Designing a nanobody against a four-helix bundle copper-binding protein

The target is a bacterial four-helix bundle copper-binding protein: MTTNQFQSCIDACYACAATCDTCASACLKEDDVKMMANCIALDIDCAEICRLAAGFMARGSKLASAICQACADVCEACADECAKHEAQHCKDCAAMCRRCAQECRSMSGGGRGQGQSMQGQQAGIH

The starting nanobody, numbered sequentially along its chain, is: EVQLVESGGGLVQAGGSLRLSCAASGFTISNYYMDWYRQAPGKQRVVVASIFSNGITLYSNSVKGRFTISRDNAKNTVYLQMNSLKPEDTAVYYCAALDPNSKTGTPDYWGQGTQVTVSS

Predicted complex (target, then binder):
């Protein structure tokens, strides 16, 4: 039975989707909503791709690795944007998105060796 | 100065329980993403449990249902309750803190670690 090998990433993706949706809703209630516009857009994008990636993994799709690569990219962008804001909902979102991105990178095999000549030697692959 | 100090490790029989503590000083844990990592001999350091400032917890597949992360903000301390321990849980356990504003996605602060050894 191989279904549990993805469970940590599935759990992270669903938590991230919920946190991003919460953040988008909270951003709409800020006094200066215009300042939050990029954050809202990325929150929505991130929530959508995280739900999609979780579904691929839950079904055992052979394509889960490809969607998780894209999910990680979107989560990192969302985290970078949310980190620019002082609101607690933005800080919570940024932290969750970074954890989700780490899980998605690990699930996709981390095989691109990004940023290092010593492929796969960085923490977080395992 | 920021410090994370783990305690509560030791030798335990398979099926037993341990409770690890991580006392933080120099910052307030309630605003940080707090992790427990472990590193088995010859292996990479991996995350096993996380608790976010909003209270959401996440676990690795290998420990889910057996380990529980929690925190006590009044004591500025994070805990890892480890139940139903197995020999494969043998590792050095590290407490780690990630600043929510960090751009790297990796913990900013680490403890020195506490050894957990599970004998059969």
């Amino acid at each position: 039975m191989t279904t549990n090998q993805f469970q940590s990433c599935i759990d992270a993706c669903y938590a991230c989707a919920a946190t991003c949706d919460t953040c988008a809703s909270a951003c709409l209630k800020e006094d200066d909503v215009k300042m939050m516009a990029n954050c809202i857009a990325l929150d929505i994008d991130c929530a959508e791709i995280c739900r999609l990636a979780a579904g691929f993994m839950a079904r055992g799709s052979k394509l889960a690795s490809a969607i998780c690569q894209a999910c990680a990219d979107v989560c990192e962008a969302c985290a970078d944007e949310c980190a620019k804001h002082e609101a607690q909902h933005c800080k919570d979102c940024a932290a969750m998105c970074r954890r989700c991105a780490q899980e998605c990178r690990s699930m996709s095999g981390g095989g691109r060796g990004q940023g290092q000549s010593m492929q796969g030697q960085q923490a977080g692959i395992h | 100065e920021v410090q994370l100090v783990e305690s509560g490790g030791g030798l335990v029989q398979a099926g037993g329980s341990l409770r690890l503590s991580c006392a933080a000083s120099g910052f307030t844990i309630s605003n940080y993403y707090m992790d427990w990592y472990r590193q088995a001999p010859g292996k990479q350091r991996v995350v096993v449990a996380s608790i976010f400032s909003n209270g959401i917890t996440l676990y690795s597949n290998s420990v889910k249902g057996r380990f529980t992360i929690s925190r006590d903000n009044a004591k500025n301390t994070v805990y890892l309750q480890m139940n139903s321990l197995k020999p494969e849980d043998t590792a050095v356990y590290y407490c780690a803190a990630l600043d929510p504003n960090s751009k790297t996605g990796t913990p900013d602060y680490w403890g020195q670690g506490t050894q957990v050894t599970v004998s059969s």

Every structure and outcome here comes from a computed prediction, not a measurement.

Is the Phe52Val variant a tighter or a looser binder than the starting design? Far looser, by prediction. In the binder's CDR2 loop, Phe52 rests against the target's Ala95, Met96 and Arg99. With valine, no reliable binding arrangement emerges, probably because the short side chain cannot cover the same surface. Phe52 stays.

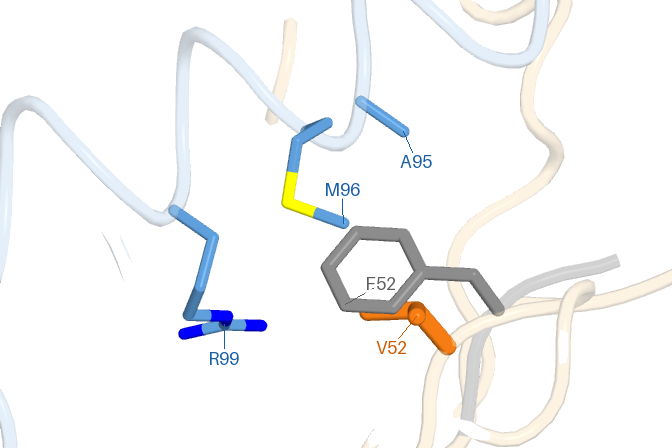
Phe52Val, with the old side chain in gray, the new one in orange and target residues Ala95, Met96 and Arg99 in blue. Each close-up shows one of several predicted models, with close polar atoms joined by dashes; only those that persist from model to model count as bonds in the text.

Is binding better after Leu98Ile, or not? Much better, the prediction says, and this becomes the working design. Neither side chain at this CDR3 position keeps a steady hold on the target, so the effect is probably indirect, through loop shape. The binder shifts: its Ile56 reaches target Ala15, and its Thr104 backbone hydrogen-bonds to target Gln102. Hydrogen bonds from Tyr33 to target Arg99 and from Asn61 to target Asn4 are lost.

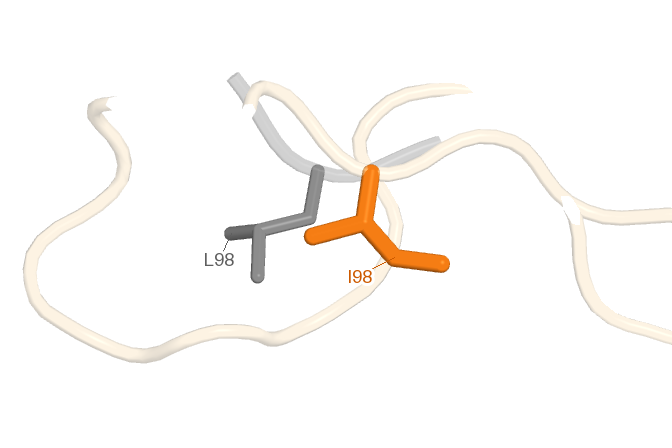
Leu98Ile, with no target residue near enough to draw.

Would Ser102Asp bind better or worse than the working design? It is predicted to bind worse. Ser102, in CDR3, makes a backbone hydrogen bond to target Arg98, while aspartate finds no lasting partner despite carrying the charge opposite to arginine's. The backbones of Thr104 and Gly105 also let go of target Gln102, suggesting a disturbance along the loop.

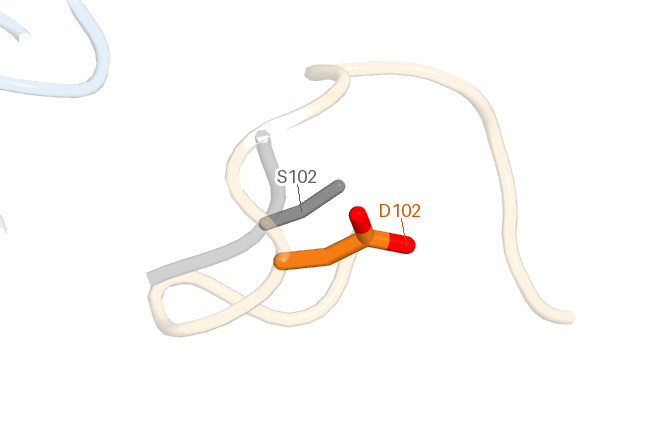
Ser102Asp, with no target residue within drawing range.

Is Phe52Glu worth making? Probably not, since binding is predicted to fall sharply. The ring's contacts with target Ala95, Met96 and Arg99 give way to a complex that cannot be placed with confidence. Glutamate could in principle pair with the arginine, but together with the valine result, this suggests the patch needs a broad nonpolar face.

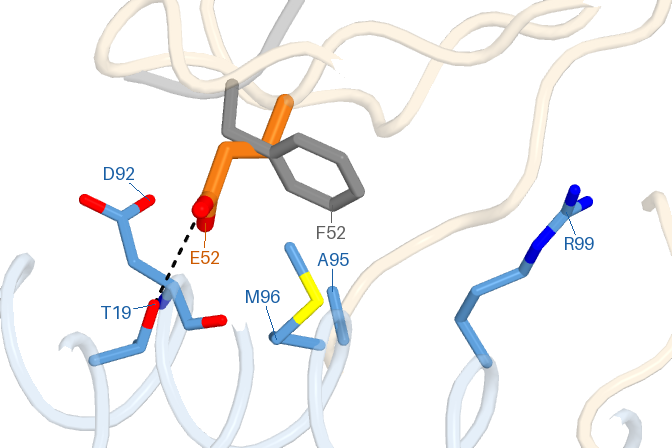
Phe52Glu beside target Thr19, Asp92, Ala95, Met96 and Arg99.

Does the nanobody bind better with Pro100Ile? No, predicted binding is about the same. Pro100, in CDR3, only grazes target Lys91, Ala94 and Ala95. Isoleucine settles against Lys91, but the binder moves and its Gly105 loses the hydrogen bond to target Gln102. The added packing brings no net benefit, and proline stays.

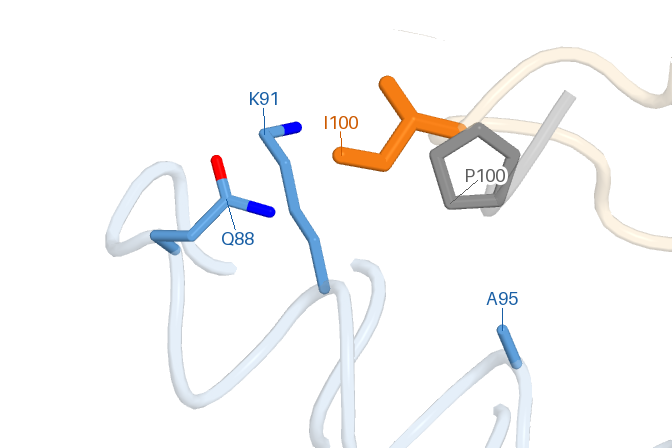
Pro100Ile with target Gln88, Lys91 and Ala95.

Relative to the working design, is Lys103Gln tighter or looser? Looser, as modelled. Lys103, also in CDR3, lightly brushes target Arg98, and glutamine gains a backbone hydrogen bond to it. However, the binder repositions and drops the bonds from Ser102 to target Arg98 and from Gly105 to target Gln102. Those losses may outweigh any relief from removing a positive charge near an arginine.

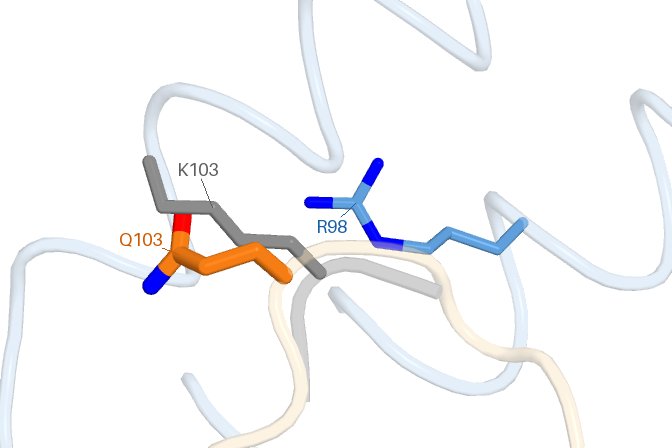
Lys103Gln next to target Arg98.

Is binding better after Tyr33Ile, or not? Not better, and essentially unchanged in the prediction. Tyrosine and isoleucine at this CDR1 position both lie against target Ala95, so the contact seems not to need an aromatic ring. The binder shifts, its Gly105 again releases target Gln102, and the working design keeps Tyr33.

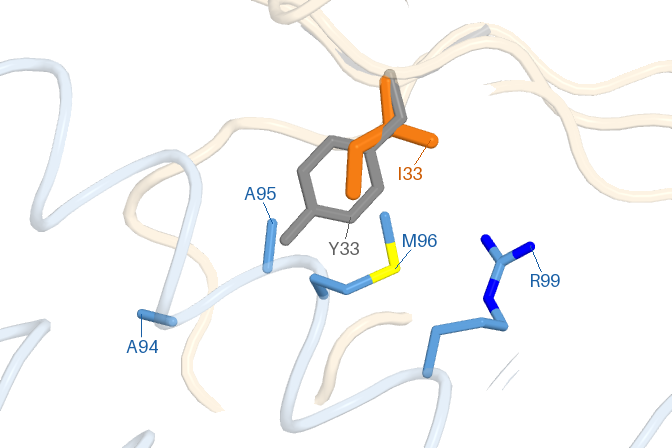
Tyr33Ile with target Ala94, Ala95, Met96 and Arg99.

Would Ser53Gly bind better or worse than the working design? Better, by prediction, and the mutation is carried forward. Ser53 in CDR2 skims target Gln88 and Asp92, while glycine skims only Asp92. The gains lie elsewhere: Asn54 hydrogen-bonds to target Thr19, Pro100 forms a backbone-to-backbone bond with target Ala95, and Asn101 meets target Ala83, although Gly105 loses its bond to target Gln102. Glycine's small size and flexibility may let the loops settle more comfortably.

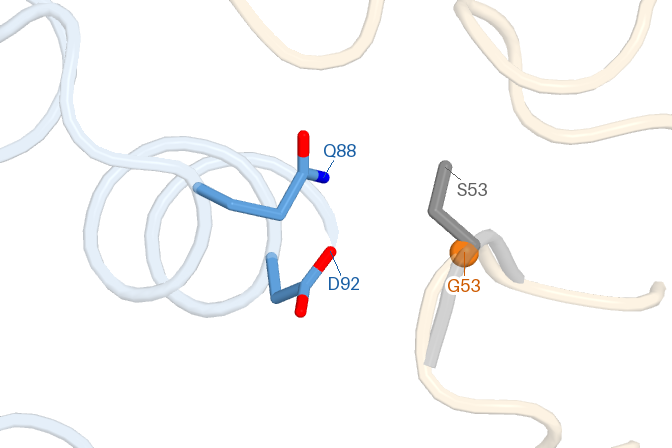
Ser53Gly near target Gln88 and Asp92.

What about Leu58His, is it worth it? Probably not, as a large drop in binding is expected. Leu58, in CDR2, sits against target Asp11 and Ala12, and the histidine candidate has no dependable docked position. A rigid, polar ring is plausibly a poor substitute for leucine's nonpolar branches here.

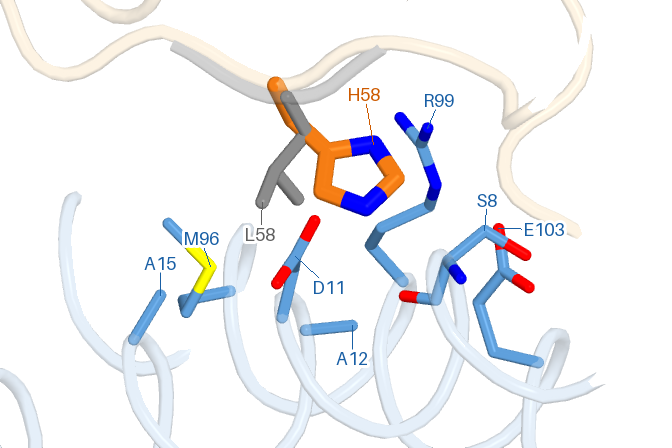
Leu58His laid onto the working design's pose, with target residues including Asp11, Ala12, Ala15, Met96 and Arg99.

Does Thr104Asp make the nanobody bind better? No, computed binding is about level, so threonine stays. The binder shifts, but either residue at this CDR3 position hydrogen-bonds to target Gln102 through its backbone. That may explain the tolerance, since the atoms making the bond survive the swap.

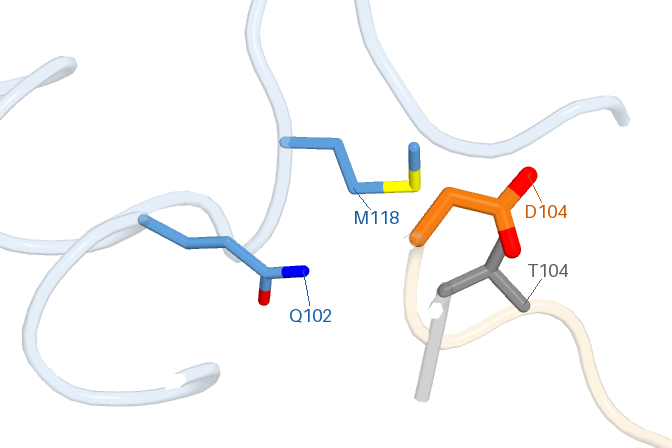
Thr104Asp with target Gln102 and Met118.

Is the Ser50Asp candidate tighter or looser than the working design? Much looser, in the prediction. Ser50 in CDR2 hydrogen-bonds to target Arg99, and aspartate replaces that with packing and a salt bridge. But the binder moves, separating Asn54 from target Asp92 and Asn101 from target Ala83, and breaking Pro100's bond with target Ala95. One attractive charge pair apparently comes at the expense of the wider fit.

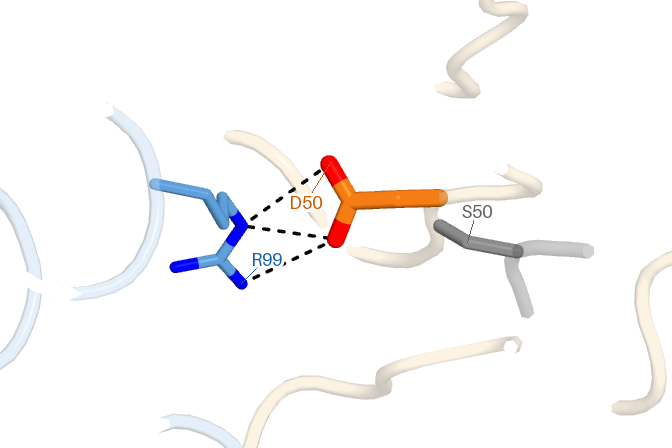
Ser50Asp beside target Arg99.

Is binding better after Asn101Leu, or not? Yes, it is predicted to improve, and leucine joins the working design. Asparagine at this CDR3 position touches target Ala83, while leucine reaches both Ala83 and Lys91. Alanine's methyl group and lysine's hydrocarbon stem are natural partners for a nonpolar side chain. That probably compensates for Ser102 losing its hydrogen bond to target Arg98 as the binder adjusts.

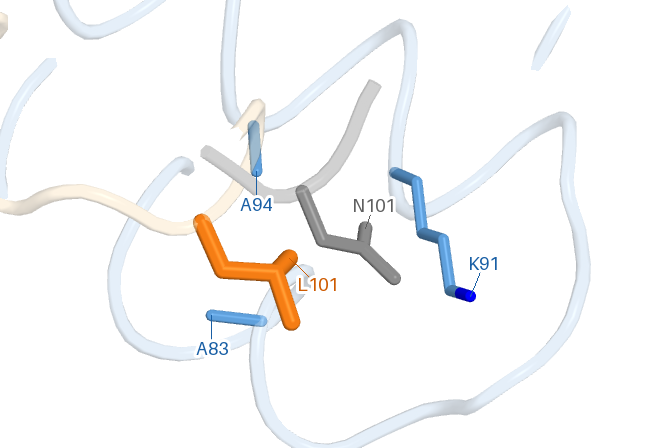
Asn101Leu with target Ala83, Lys91 and Ala94.

Would Leu58Phe bind better or worse than this working design? Far worse, as computed. Phenylalanine keeps leucine's contacts with target Asp11 and Ala12 and adds Ala15, Met96 and Arg99. Yet the binder is displaced, and its framework residue Asn61 loses hydrogen bonds to the target backbone at Gln5 and Ser8. The ring seems to make room for itself by disturbing its neighbors.

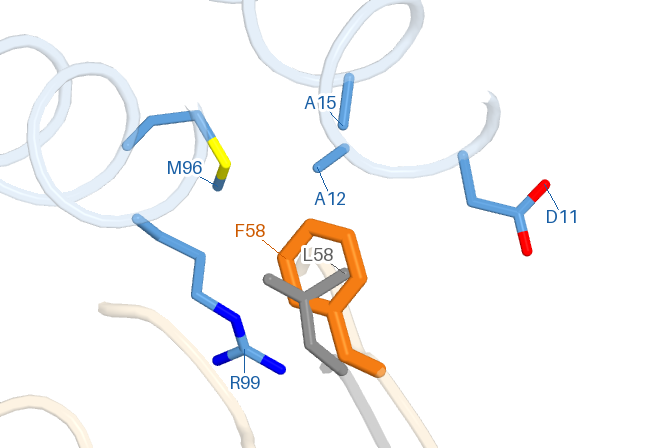
Leu58Phe among target Asp11, Ala12, Ala15, Met96 and Arg99.

Is Leu58Trp worth a try? Probably not, because predicted binding falls steeply. Tryptophan gives up target Asp11, keeps Ala12, presses on Ser8, Arg99 and Glu103, and hydrogen-bonds to the Ser8 backbone. In the altered pose, Val47 meets target Arg99 and Asn61 leans on target Ser8, but the links from Asn54, Ile56 and Pro100 to target Thr19, Ala15 and Ala95, respectively, disappear. Histidine, phenylalanine and tryptophan together suggest a site that suits leucine's shape better than a ring.

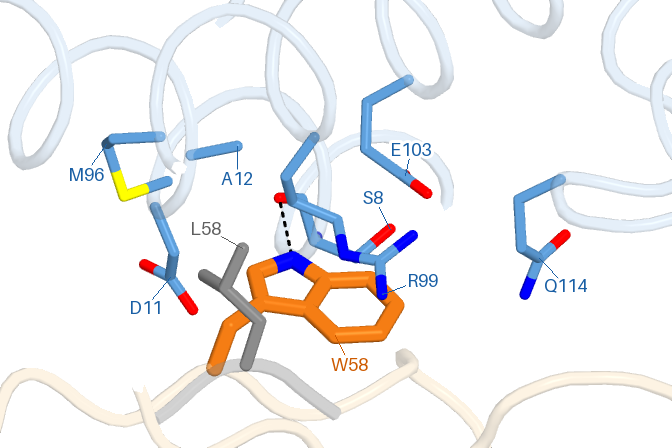
Leu58Trp with target residues including Ser8, Asp11, Ala12, Arg99 and Glu103.

Does the binder do better with Lys103Arg? No, expected binding is about the same, and lysine is retained. Lys103 now lies against target Arg98 despite their shared positive charge. Arginine does likewise and adds a salt bridge to target Asp80. As the binder shifts, Leu58 reaches target Arg99, but Asp35 in CDR1 loses its salt bridge to that residue, so the gains and losses may cancel.

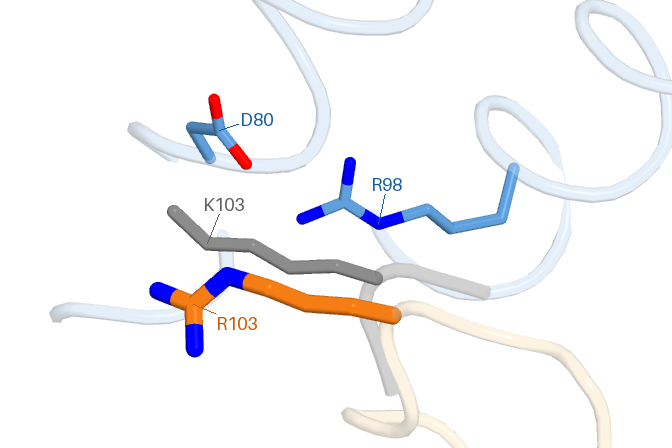
Lys103Arg with target Asp80 and Arg98.

Compared with the working design, is Pro100Phe a tighter or a looser binder? Looser, the prediction says. Phenylalanine rests on target Lys91 and Ala95, but the pose changes and proline's backbone hydrogen bond with Ala95 is gone. Isoleucine was tolerated before that bond appeared, so the cost could reflect either the lost bond or the ring's bulk.

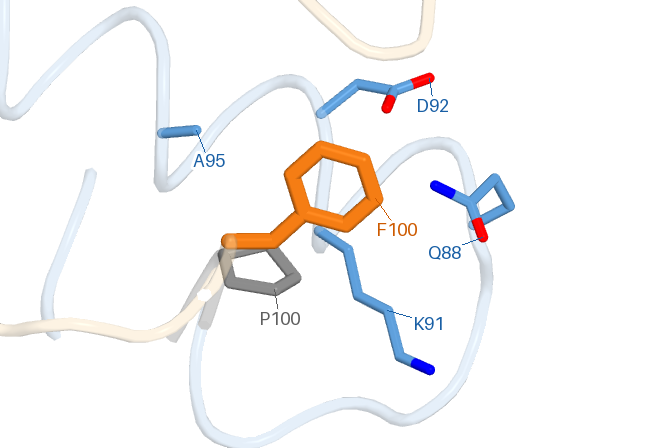
Pro100Phe near target Gln88, Lys91, Asp92 and Ala95.

Is binding better after Leu101Asp, or not? No, it is predicted to be far worse. Leucine's packing against target Ala83 and Lys91 is replaced by a negative charge near target Glu86, which probably repels it. The binder moves, and Tyr33 gains hydrogen bonds to target Lys91 and Asp92. Meanwhile, Asp35 loses its salt bridge to target Arg99, and Pro100 and Thr104 lose their backbone bonds to target Ala95 and Gln102.

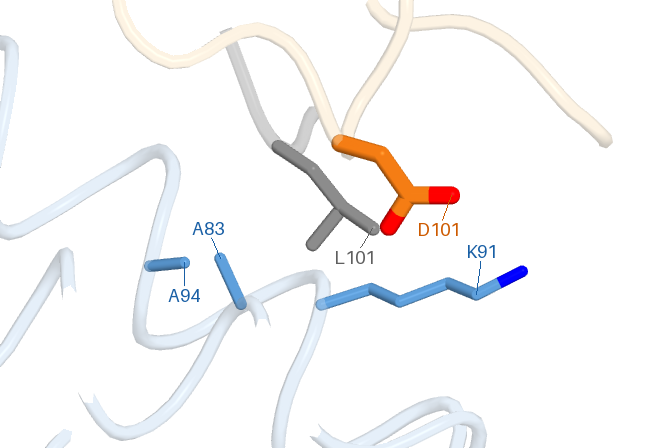
Leu101Asp with target Ala83, Lys91 and Ala94.

The best design overall is Ser53Gly/Leu98Ile/Asn101Leu, which has a confidently modelled interface and is predicted to bind far better than the start: EVQLVESGGGLVQAGGSLRLSCAASGFTISNYYMDWYRQAPGKQRVVVASIFGNGITLYSNSVKGRFTISRDNAKNTVYLQMNSLKPEDTAVYYCAAIDPLSKTGTPDYWGQGTQVTVSS

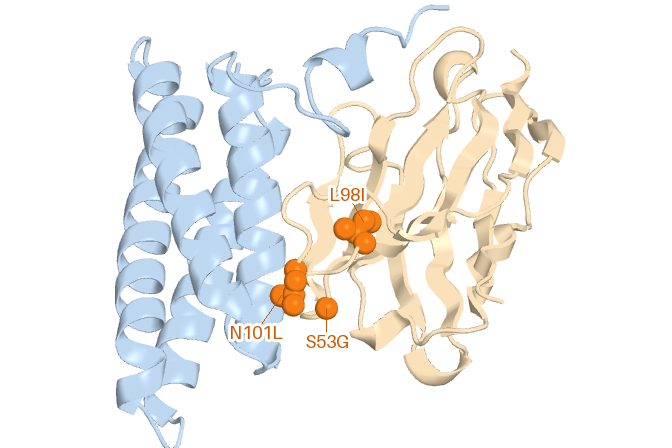
The whole final complex, with the target in pale blue, the binder in pale orange and Ser53Gly/Leu98Ile/Asn101Leu as orange spheres.

Against this target, the predictions favor well-fitted nonpolar side chains on the helical surface: an aromatic Phe52 over target Ala95, Met96 and Arg99, Leu58 against target Asp11 and Ala12, and Leu101 against target Ala83 and Lys91. They also favor Ile98 and Gly53, which hardly meet the target, if at all, and probably work by positioning the loops.

Polar contacts complete the modelled interface. A small, neutral Ser50 and an acidic Asp35 engage target Arg99, while the backbones of Pro100 and Thr104 hold target Ala95 and Gln102. Asn54 bonds to target Thr19, Asn61 to target Gln5 and Ser8, and Lys64 to target Asp11, though these binder residues, like Asp35, are untested by mutation. Tyr33Ile, Lys103Arg and Thr104Asp are tolerated without benefit.

The predictions argue against valine or glutamate at binder position 52, rings at 58, phenylalanine at 100, glutamine at 103 and aspartate at 50, 101 or 102. They favor keeping the overall fit intact, since an extra contact, even a salt bridge, can accompany a large loss when the rest of the binder has to move.